# Minibinder mutations at an interface with IF-3

The target is translation initiation factor IF-3 from Rickettsiales.

Target sequence: MISKNTTNIKINSDINSKEIRLLDNNGQMLGIVNIEEGLRLAQEKKLDLIEISPNASPPVCKILDFGKYKYEIRKKEHEAKKKQKTIEIKEVKLRPNIAIGDFNVKLNNTKKFINSGNKVKITLFFKGREIMHEDVGINIMKKFKDLVLDFSNIESDIKKEGKRIFIIIAPKKK

Starting binder: QVIKDEEEILASMIREFIIAYKKYIDAAINGDDEDEYEMLKDEVQLYPFLIGDVYNEYLDELQ

Backbone model:
């Protein structure tokens, strides 16, 4: 059964040579045969005849299932696209009592992640008595948000989730 | 000899892969025919599978 050929590689009746060096579907060398014999053997096995080395003298052809190779190529392309679509979301954690030095470290790390093409979730956790000063944590998050706008877009603004607040930022489009 | 012939076939297939790759890069940089580019892209992707199968068959014959 012939699959649709979307390449310049010649298969079956597209092969122009009168004589070919033939490999069977198991890699057995069948020697130099005329093209009609190569086509007949491929048809007998319900496989395809593919010109794998057109510039050899004579050209080298192999009996194989072309649809199998097309399937494997499509499978690899699908898996590659799936990996590219998996956008890593890096997490940067803050505390309401974060010191200015640590704040700047977290900001620089966020910038590095954004510059690498990642989205960043910035999460601030409240522990113990810190929840009593929720306004302090919100103000820290707002300050961080304002600074990251220089190099990112806000994808999700400040949201509360239990004892935490977070934002999600993404790289700017070019 | 059969083994020596398979080594020559592998060498020729590698040369064909290099030729196809050069055409693909030319089409990507200088070409204006999207259908030709896609055909060359598919061709370049196919050769490693073909070479791999012939190489594995060659290794099996050495065993």

All structures here, and all gains, losses or ties in binding, are computed rather than measured.

## Contacts along both binder helices

Will the target be bound less tightly after the binder mutations E16->W/D42->S/F49->K?

Prediction: Yes, less tightly, so the starting binder remains the template, the best design so far on which each mutant is built. Binder E16 hydrogen-bonds to target N55 and D42 to target T6, while F49 lies against target Y69, E72, I73 and K76. Disturbing any of these could be costly, but the mutant cannot be placed reliably, so its contacts are unknown.

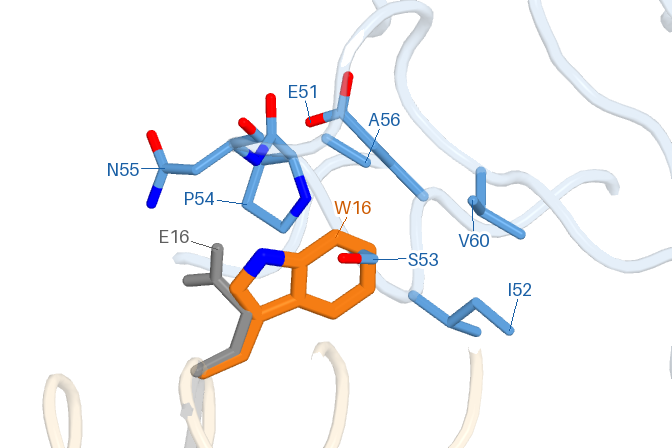
E16->W overlaid on the template's pose near target E51 to A56, with the old side chain gray, the new orange and target residues blue. In every panel, a dashed line is a polar contact in that particular model; the text follows the consensus of the predictions, so the two can differ.

Weaker or stronger: the binder with E16->M/M39->T/E43->L?

Prediction: Weaker. In the template, M39 and E43 rest against target loop residues N8 and I9, respectively. Methionine is a poor substitute for binder E16 as a hydrogen-bonding partner, which may contribute, though the mutant's pose is uncertain.

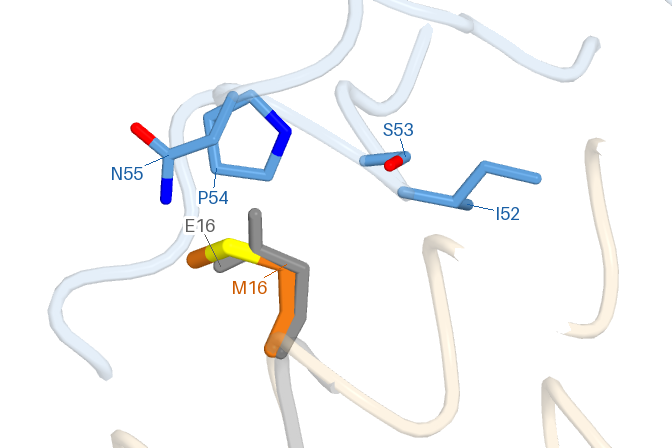
E16->M overlaid on the template's pose beside target I52 to N55.

## The face of the second helix

Is the L50->F mutant expected to keep, gain or lose binding?

Prediction: Likely to keep it, and a tie leaves the template unchanged. Binder L50 touches target Y69, whereas phenylalanine also reaches target I9, I50, I52 and L64. The ring appears to suit this hydrophobic patch, and the contacts do not explain why no gain follows.

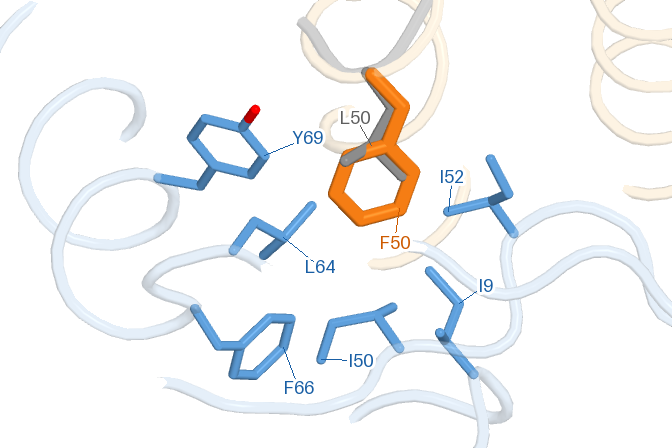
L50->F among target I9, I50, I52, L64, F66 and Y69.

How should M39->K rank against the template in binding?

Prediction: Level with it. Lysine keeps methionine's contact with target N8 and adds T7, suggesting that another long, flexible side chain can serve beside this polar loop. The template retains M39.

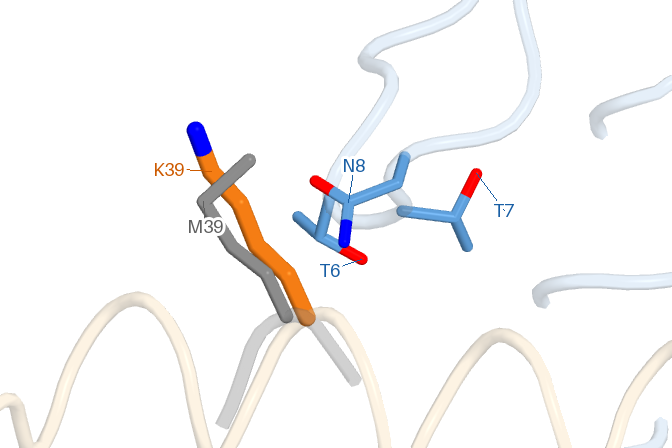
M39->K beside target T6, T7 and N8.

Rate F49->K/D53->W: helps, hurts, or neutral?

Prediction: Hurts. Both original residues meet target Y69, F49 with its ring and D53 with a hydrogen bond. The mutant has no dependable pose. Lysine near target K76 or the bulk of tryptophan could be responsible.

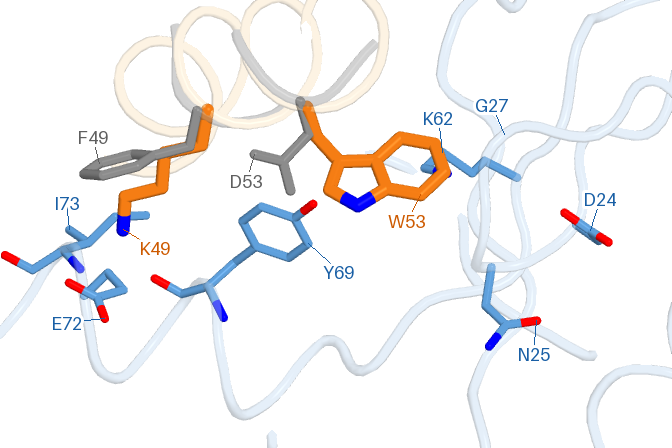
F49->K/D53->W overlaid on the template's pose near target K62, Y69, E72 and I73.

Will the target be bound less tightly after D42->E?

Prediction: No, more tightly, and this mutant becomes the template. Binder D42 hydrogen-bonds to target T6 but sits near the like charge of target E77. Glutamate instead forms a salt bridge with target K70. Its extra methylene probably lets the same negative charge reach a more suitable partner.

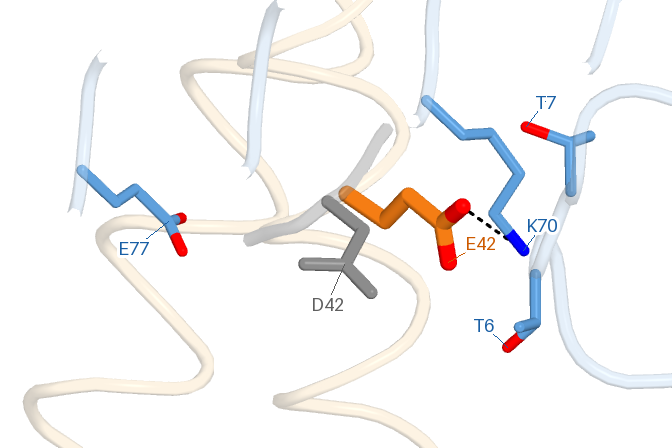
D42->E with target T6, T7, K70 and E77.

Weaker or stronger: the binder with E43->R/E57->R?

Prediction: Much weaker. Binder E43 touches target I9, and E57 forms a salt bridge with target K62. Arginine at 57 could turn that attraction into repulsion, but with two charge reversals and no trustworthy pose, the cause stays open.

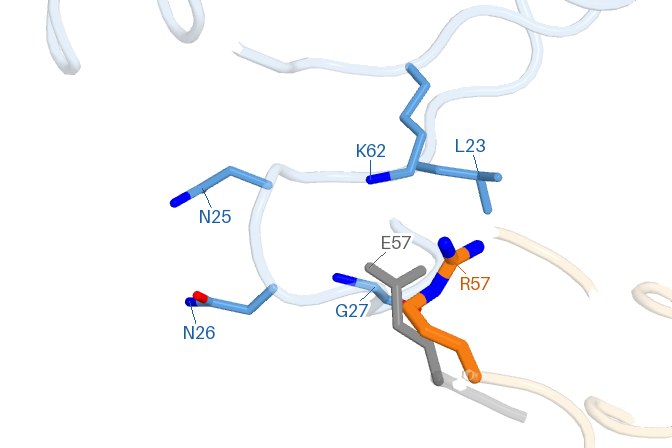
E57->R near target N26, G27 and K62.

## The first helix and contacts across the second

Should V2->F/M13->F/E16->D keep, gain or lose binding?

Prediction: Likely to lose a great deal. Binder V2 only grazes target M29, M13 sits against target I52, and E16 engages the target's S53 to N55 stretch. A rigid ring at 13 might crowd the target strand, but the mutant's placement is unresolved and no single mutation can be blamed.

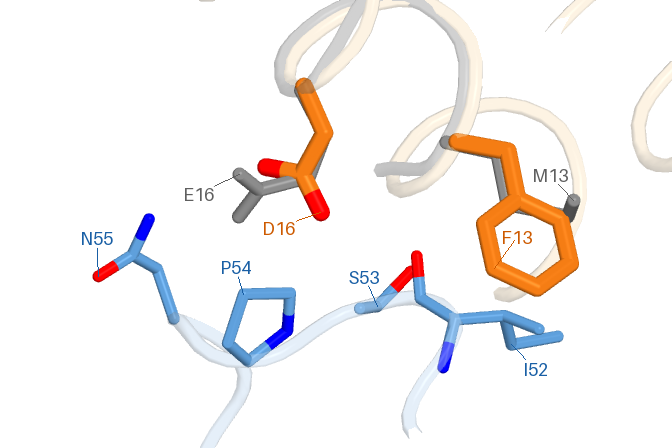
M13->F/E16->D overlaid on the template's pose beside target I52 to N55.

Where does S12->N/K23->N/Q45->N rank against the template?

Prediction: Below it. Binder S12 hydrogen-bonds to target S53, while Q45 bonds to target E77 and leans on I73. The asparagines merely brush these partners, suggesting that polar groups need suitable reach and geometry here. Binder position 23 has no consistent target contact before or after.

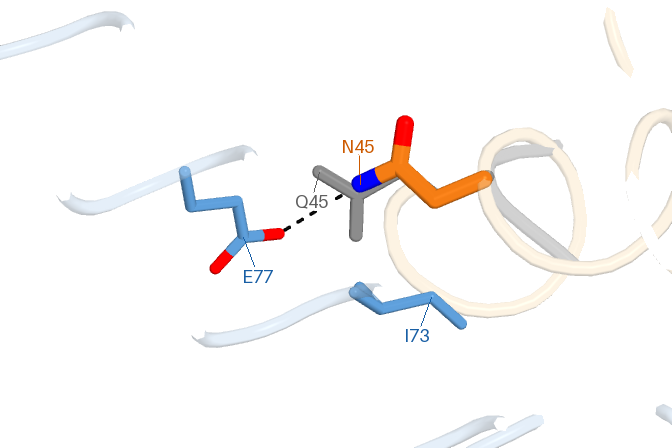
Q45->N beside target I73 and E77.

Does I9->L/E42->K/F49->H help, hurt, or make no difference?

Prediction: It hurts badly. Binder I9 nestles among target R21, L23, M29 and V60, and F49 lies along the target helix. No reliable pose emerges, but lysine at 42 would replace the salt bridge to target K70 with like charges, a plausible part of the loss.

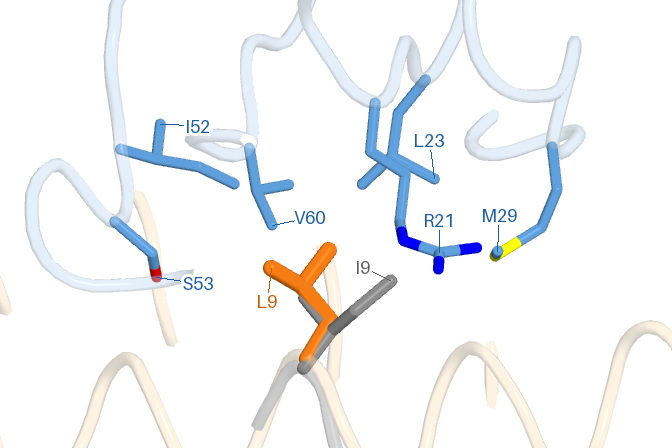
I9->L overlaid on the template's pose among target R21, L23, M29 and V60.

Will the target be bound less tightly after E43->N/F49->I?

Prediction: No, about equally tightly, and the template stays. Asparagine only skims target T7 to I9, where glutamate rests against I9. Isoleucine keeps just target Y69 of the ring's partners, so a large aromatic at binder position 49 seems dispensable.

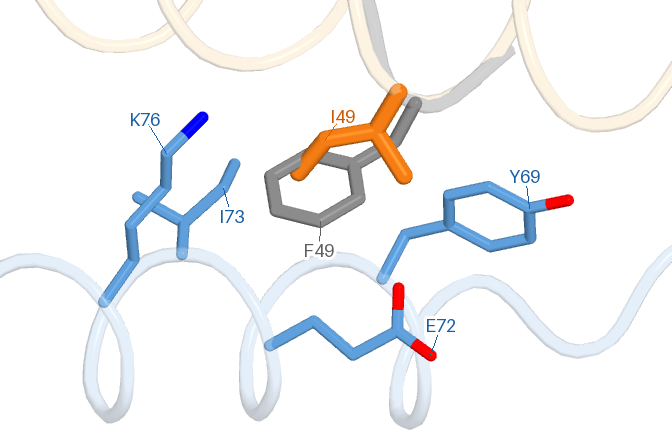
F49->I with target Y69, E72, I73 and K76.

## Around target I52 and the adjoining loop

Weaker or stronger: the binder with K23->Y/Y47->D/V54->R?

Prediction: Far weaker. Binder Y47 touches target I9 and hydrogen-bonds to the backbone of target I52, V54 meets target K62, and K23 has no steady partner. Aspartate may be too short to replace tyrosine, and arginine may repel target K62, though the modelled pose is too uncertain to tell.

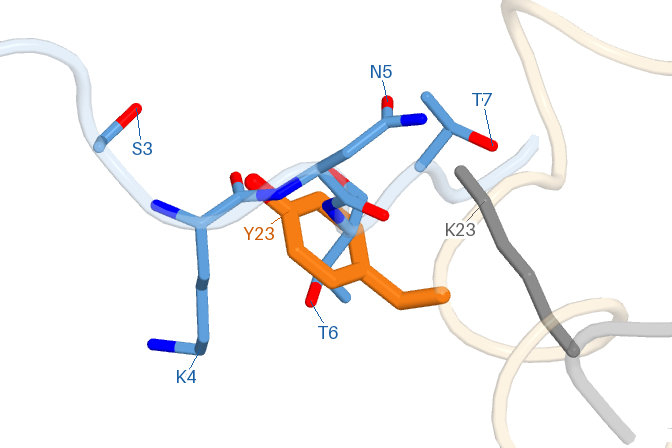
K23->Y overlaid on the template's pose near target S3 to T7.

Is E16->D/Y47->R expected to keep, gain or lose binding?

Prediction: Likely to gain a great deal, and both mutations enter the template. Binder D16 still hydrogen-bonds to target N55, trading glutamate's bond to that residue's backbone for one to target S53. R47 preserves tyrosine's contacts with target I9 and the I52 backbone and adds P54. Elsewhere, binder D53 switches its salt bridge from target K68 to K62.

The pair may hold the target's I52 to N55 stretch more snugly, but neither mutation is tested alone. E16->D also appears in the much poorer V2->F/M13->F/E16->D mutant, so a losing combination need not rule out its parts.

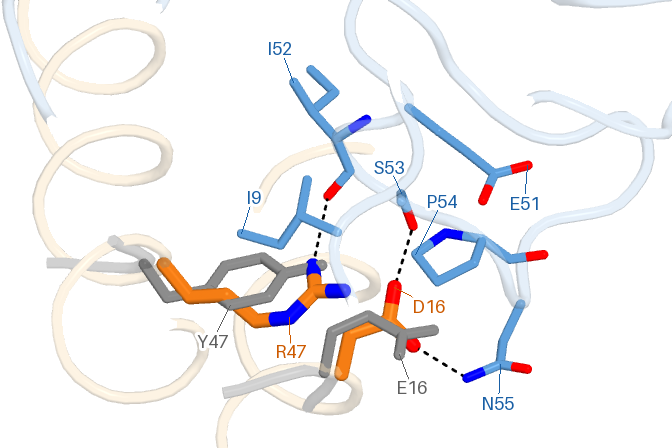
E16->D/Y47->R with target I9 and E51 to N55.

How does L50->F rank against this new template?

Prediction: Level with it, so L50 stays. Leucine now touches target I52 and Y69, and phenylalanine adds target I9, I50, L64 and F66. Again, broader contact brings no clear advantage.

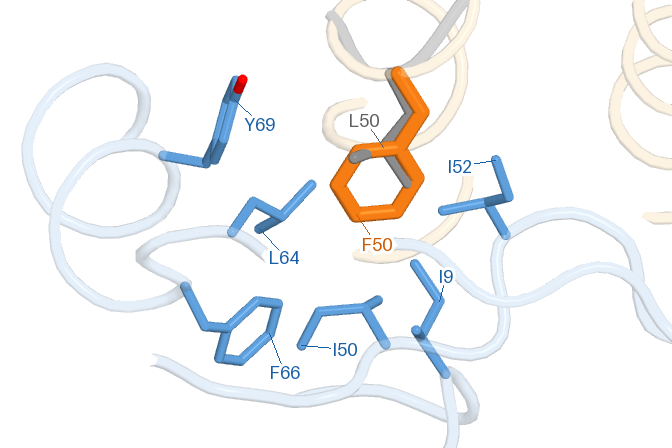
L50->F surrounded by target I9, I50, I52, L64, F66 and Y69.

Rate D16->Q/F49->L/V54->W: helps, hurts, or neutral?

Prediction: Hurts severely. Longer, neutral glutamine may upset the bonds from binder D16 to target S53 and N55. Leucine alters the surface facing target Y69 and I73, and tryptophan may not fit where V54 lightly meets target L23 and I52. Without a credible pose, these remain possibilities.

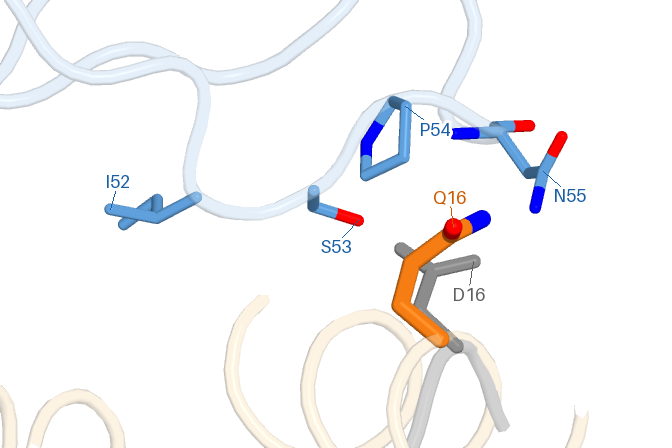
D16->Q overlaid on the template's pose beside target I52 to N55.

Will the target be bound less tightly after D16->L/R47->E/D53->N?

Prediction: Yes, far less tightly. The mutant's placement is unclear, but chemistry suggests a cost for each mutation. Leucine's side chain cannot hydrogen-bond to target S53 or N55, glutamate lacks arginine's donors for the target I52 backbone, and asparagine has no charge to pair with target K62.

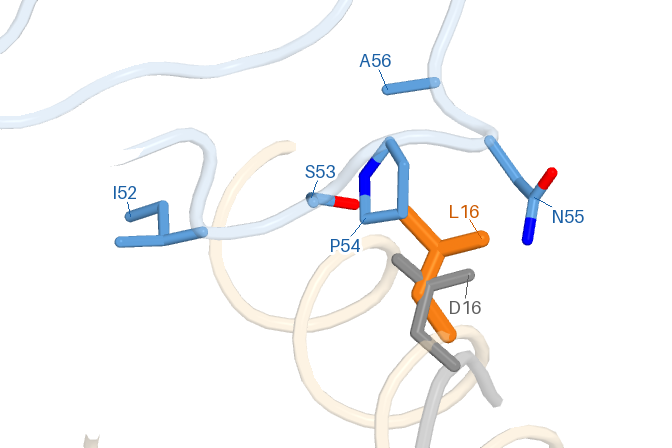
D16->L overlaid on the template's pose beside target I52 to A56.

## The target's N-terminal loop and hydrophobic surfaces

Weaker or stronger: the binder with E43->P?

Prediction: Weaker. In this template, E43 hydrogen-bonds to target N8, bonds through its own backbone to target T7, and touches target I9. Proline lies against T7 and N8 without either bond, and binder M39 loses its hold on that loop. The missing bonds, perhaps with distortion of the helix, probably explain the drop.

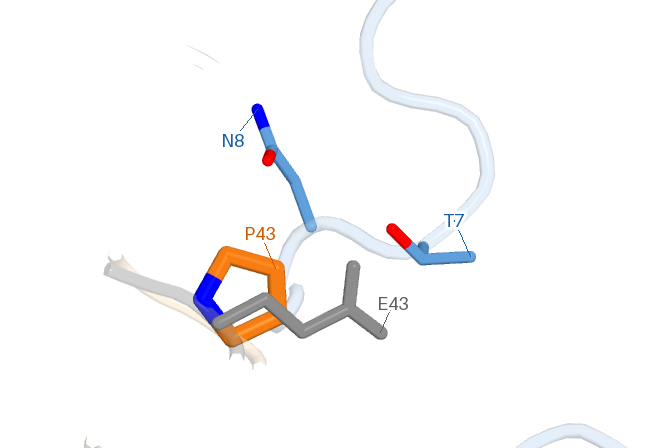
E43->P beside target T7 and N8, with the template overlaid on the mutant's pose.

Should E6->F/F49->I/L50->F keep, gain or lose binding?

Prediction: Likely to gain, and all three mutations are carried forward. Binder F6 keeps the contact with target M29, and I49 those with target Y69 and I73. F50 extends beyond target I52 and Y69 to I9, I50, L64 and F66. Binder I9 regains target M29, while D53 loses its salt bridge to target K62.

A ring may suit target M29 better than glutamate does, or a smaller residue at 49 may help F50 settle. Credit belongs to the combination: L50->F alone is neutral, and the other two are never isolated.

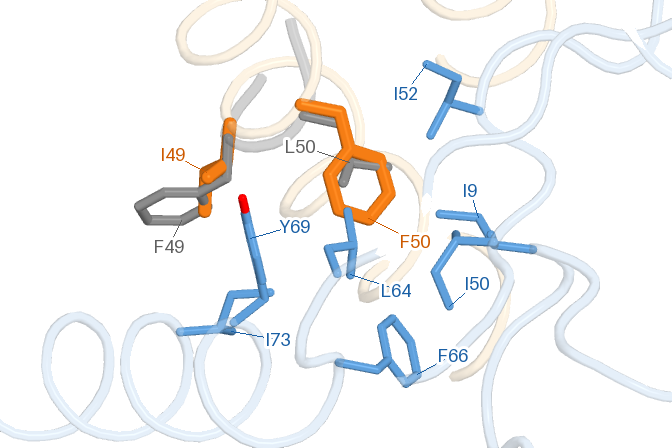
F49->I/L50->F with target I9, I50, I52, L64, F66, Y69 and I73.

## The whole interface

The best design overall carries E6->F/E16->D/D42->E/Y47->R/F49->I/L50->F and is predicted to bind far better than the start.

Final binder: QVIKDFEEILASMIRDFIIAYKKYIDAAINGDDEDEYEMLKEEVQLRPIFIGDVYNEYLDELQ

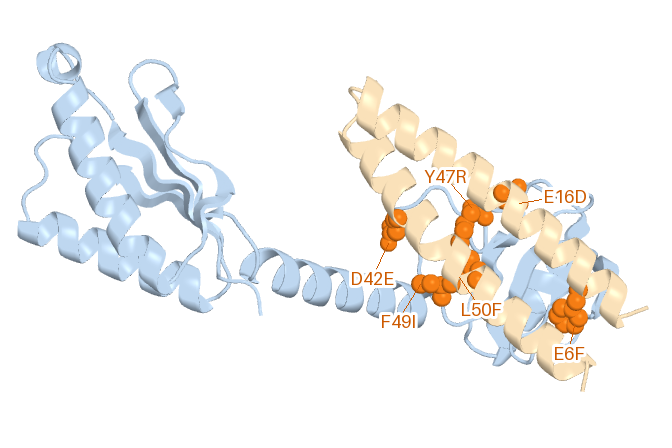
The final complex, with the target pale blue, the binder pale orange and side chains that differ from the start as orange spheres.

The predictions favor a hydrophobic center on the binder, with L46, I49 and F50 covering the patch around target I9, F66, Y69 and I73. On the first helix, binder F6 and I9 meet target M29, and M13 meets target I52.

Around this center, they favor well-placed polar groups. Binder S12, D16 and R47 hydrogen-bond along target I52 to N55, E43 to the target's N-terminal loop, and D53 to target Y69. Acidic side chains face basic ones: binder E57 pairs with target K62, and E42 with target K70 and R74. Glutamate at 42 is the only gain traced to a single mutation.

The predictions disfavor proline at binder position 43. With less certainty, because the evidence comes from combined mutations, they also argue against positive charge at 42, 49 or 57, acids at 47, hydrophobic residues at 16, and asparagine at 12 or 45.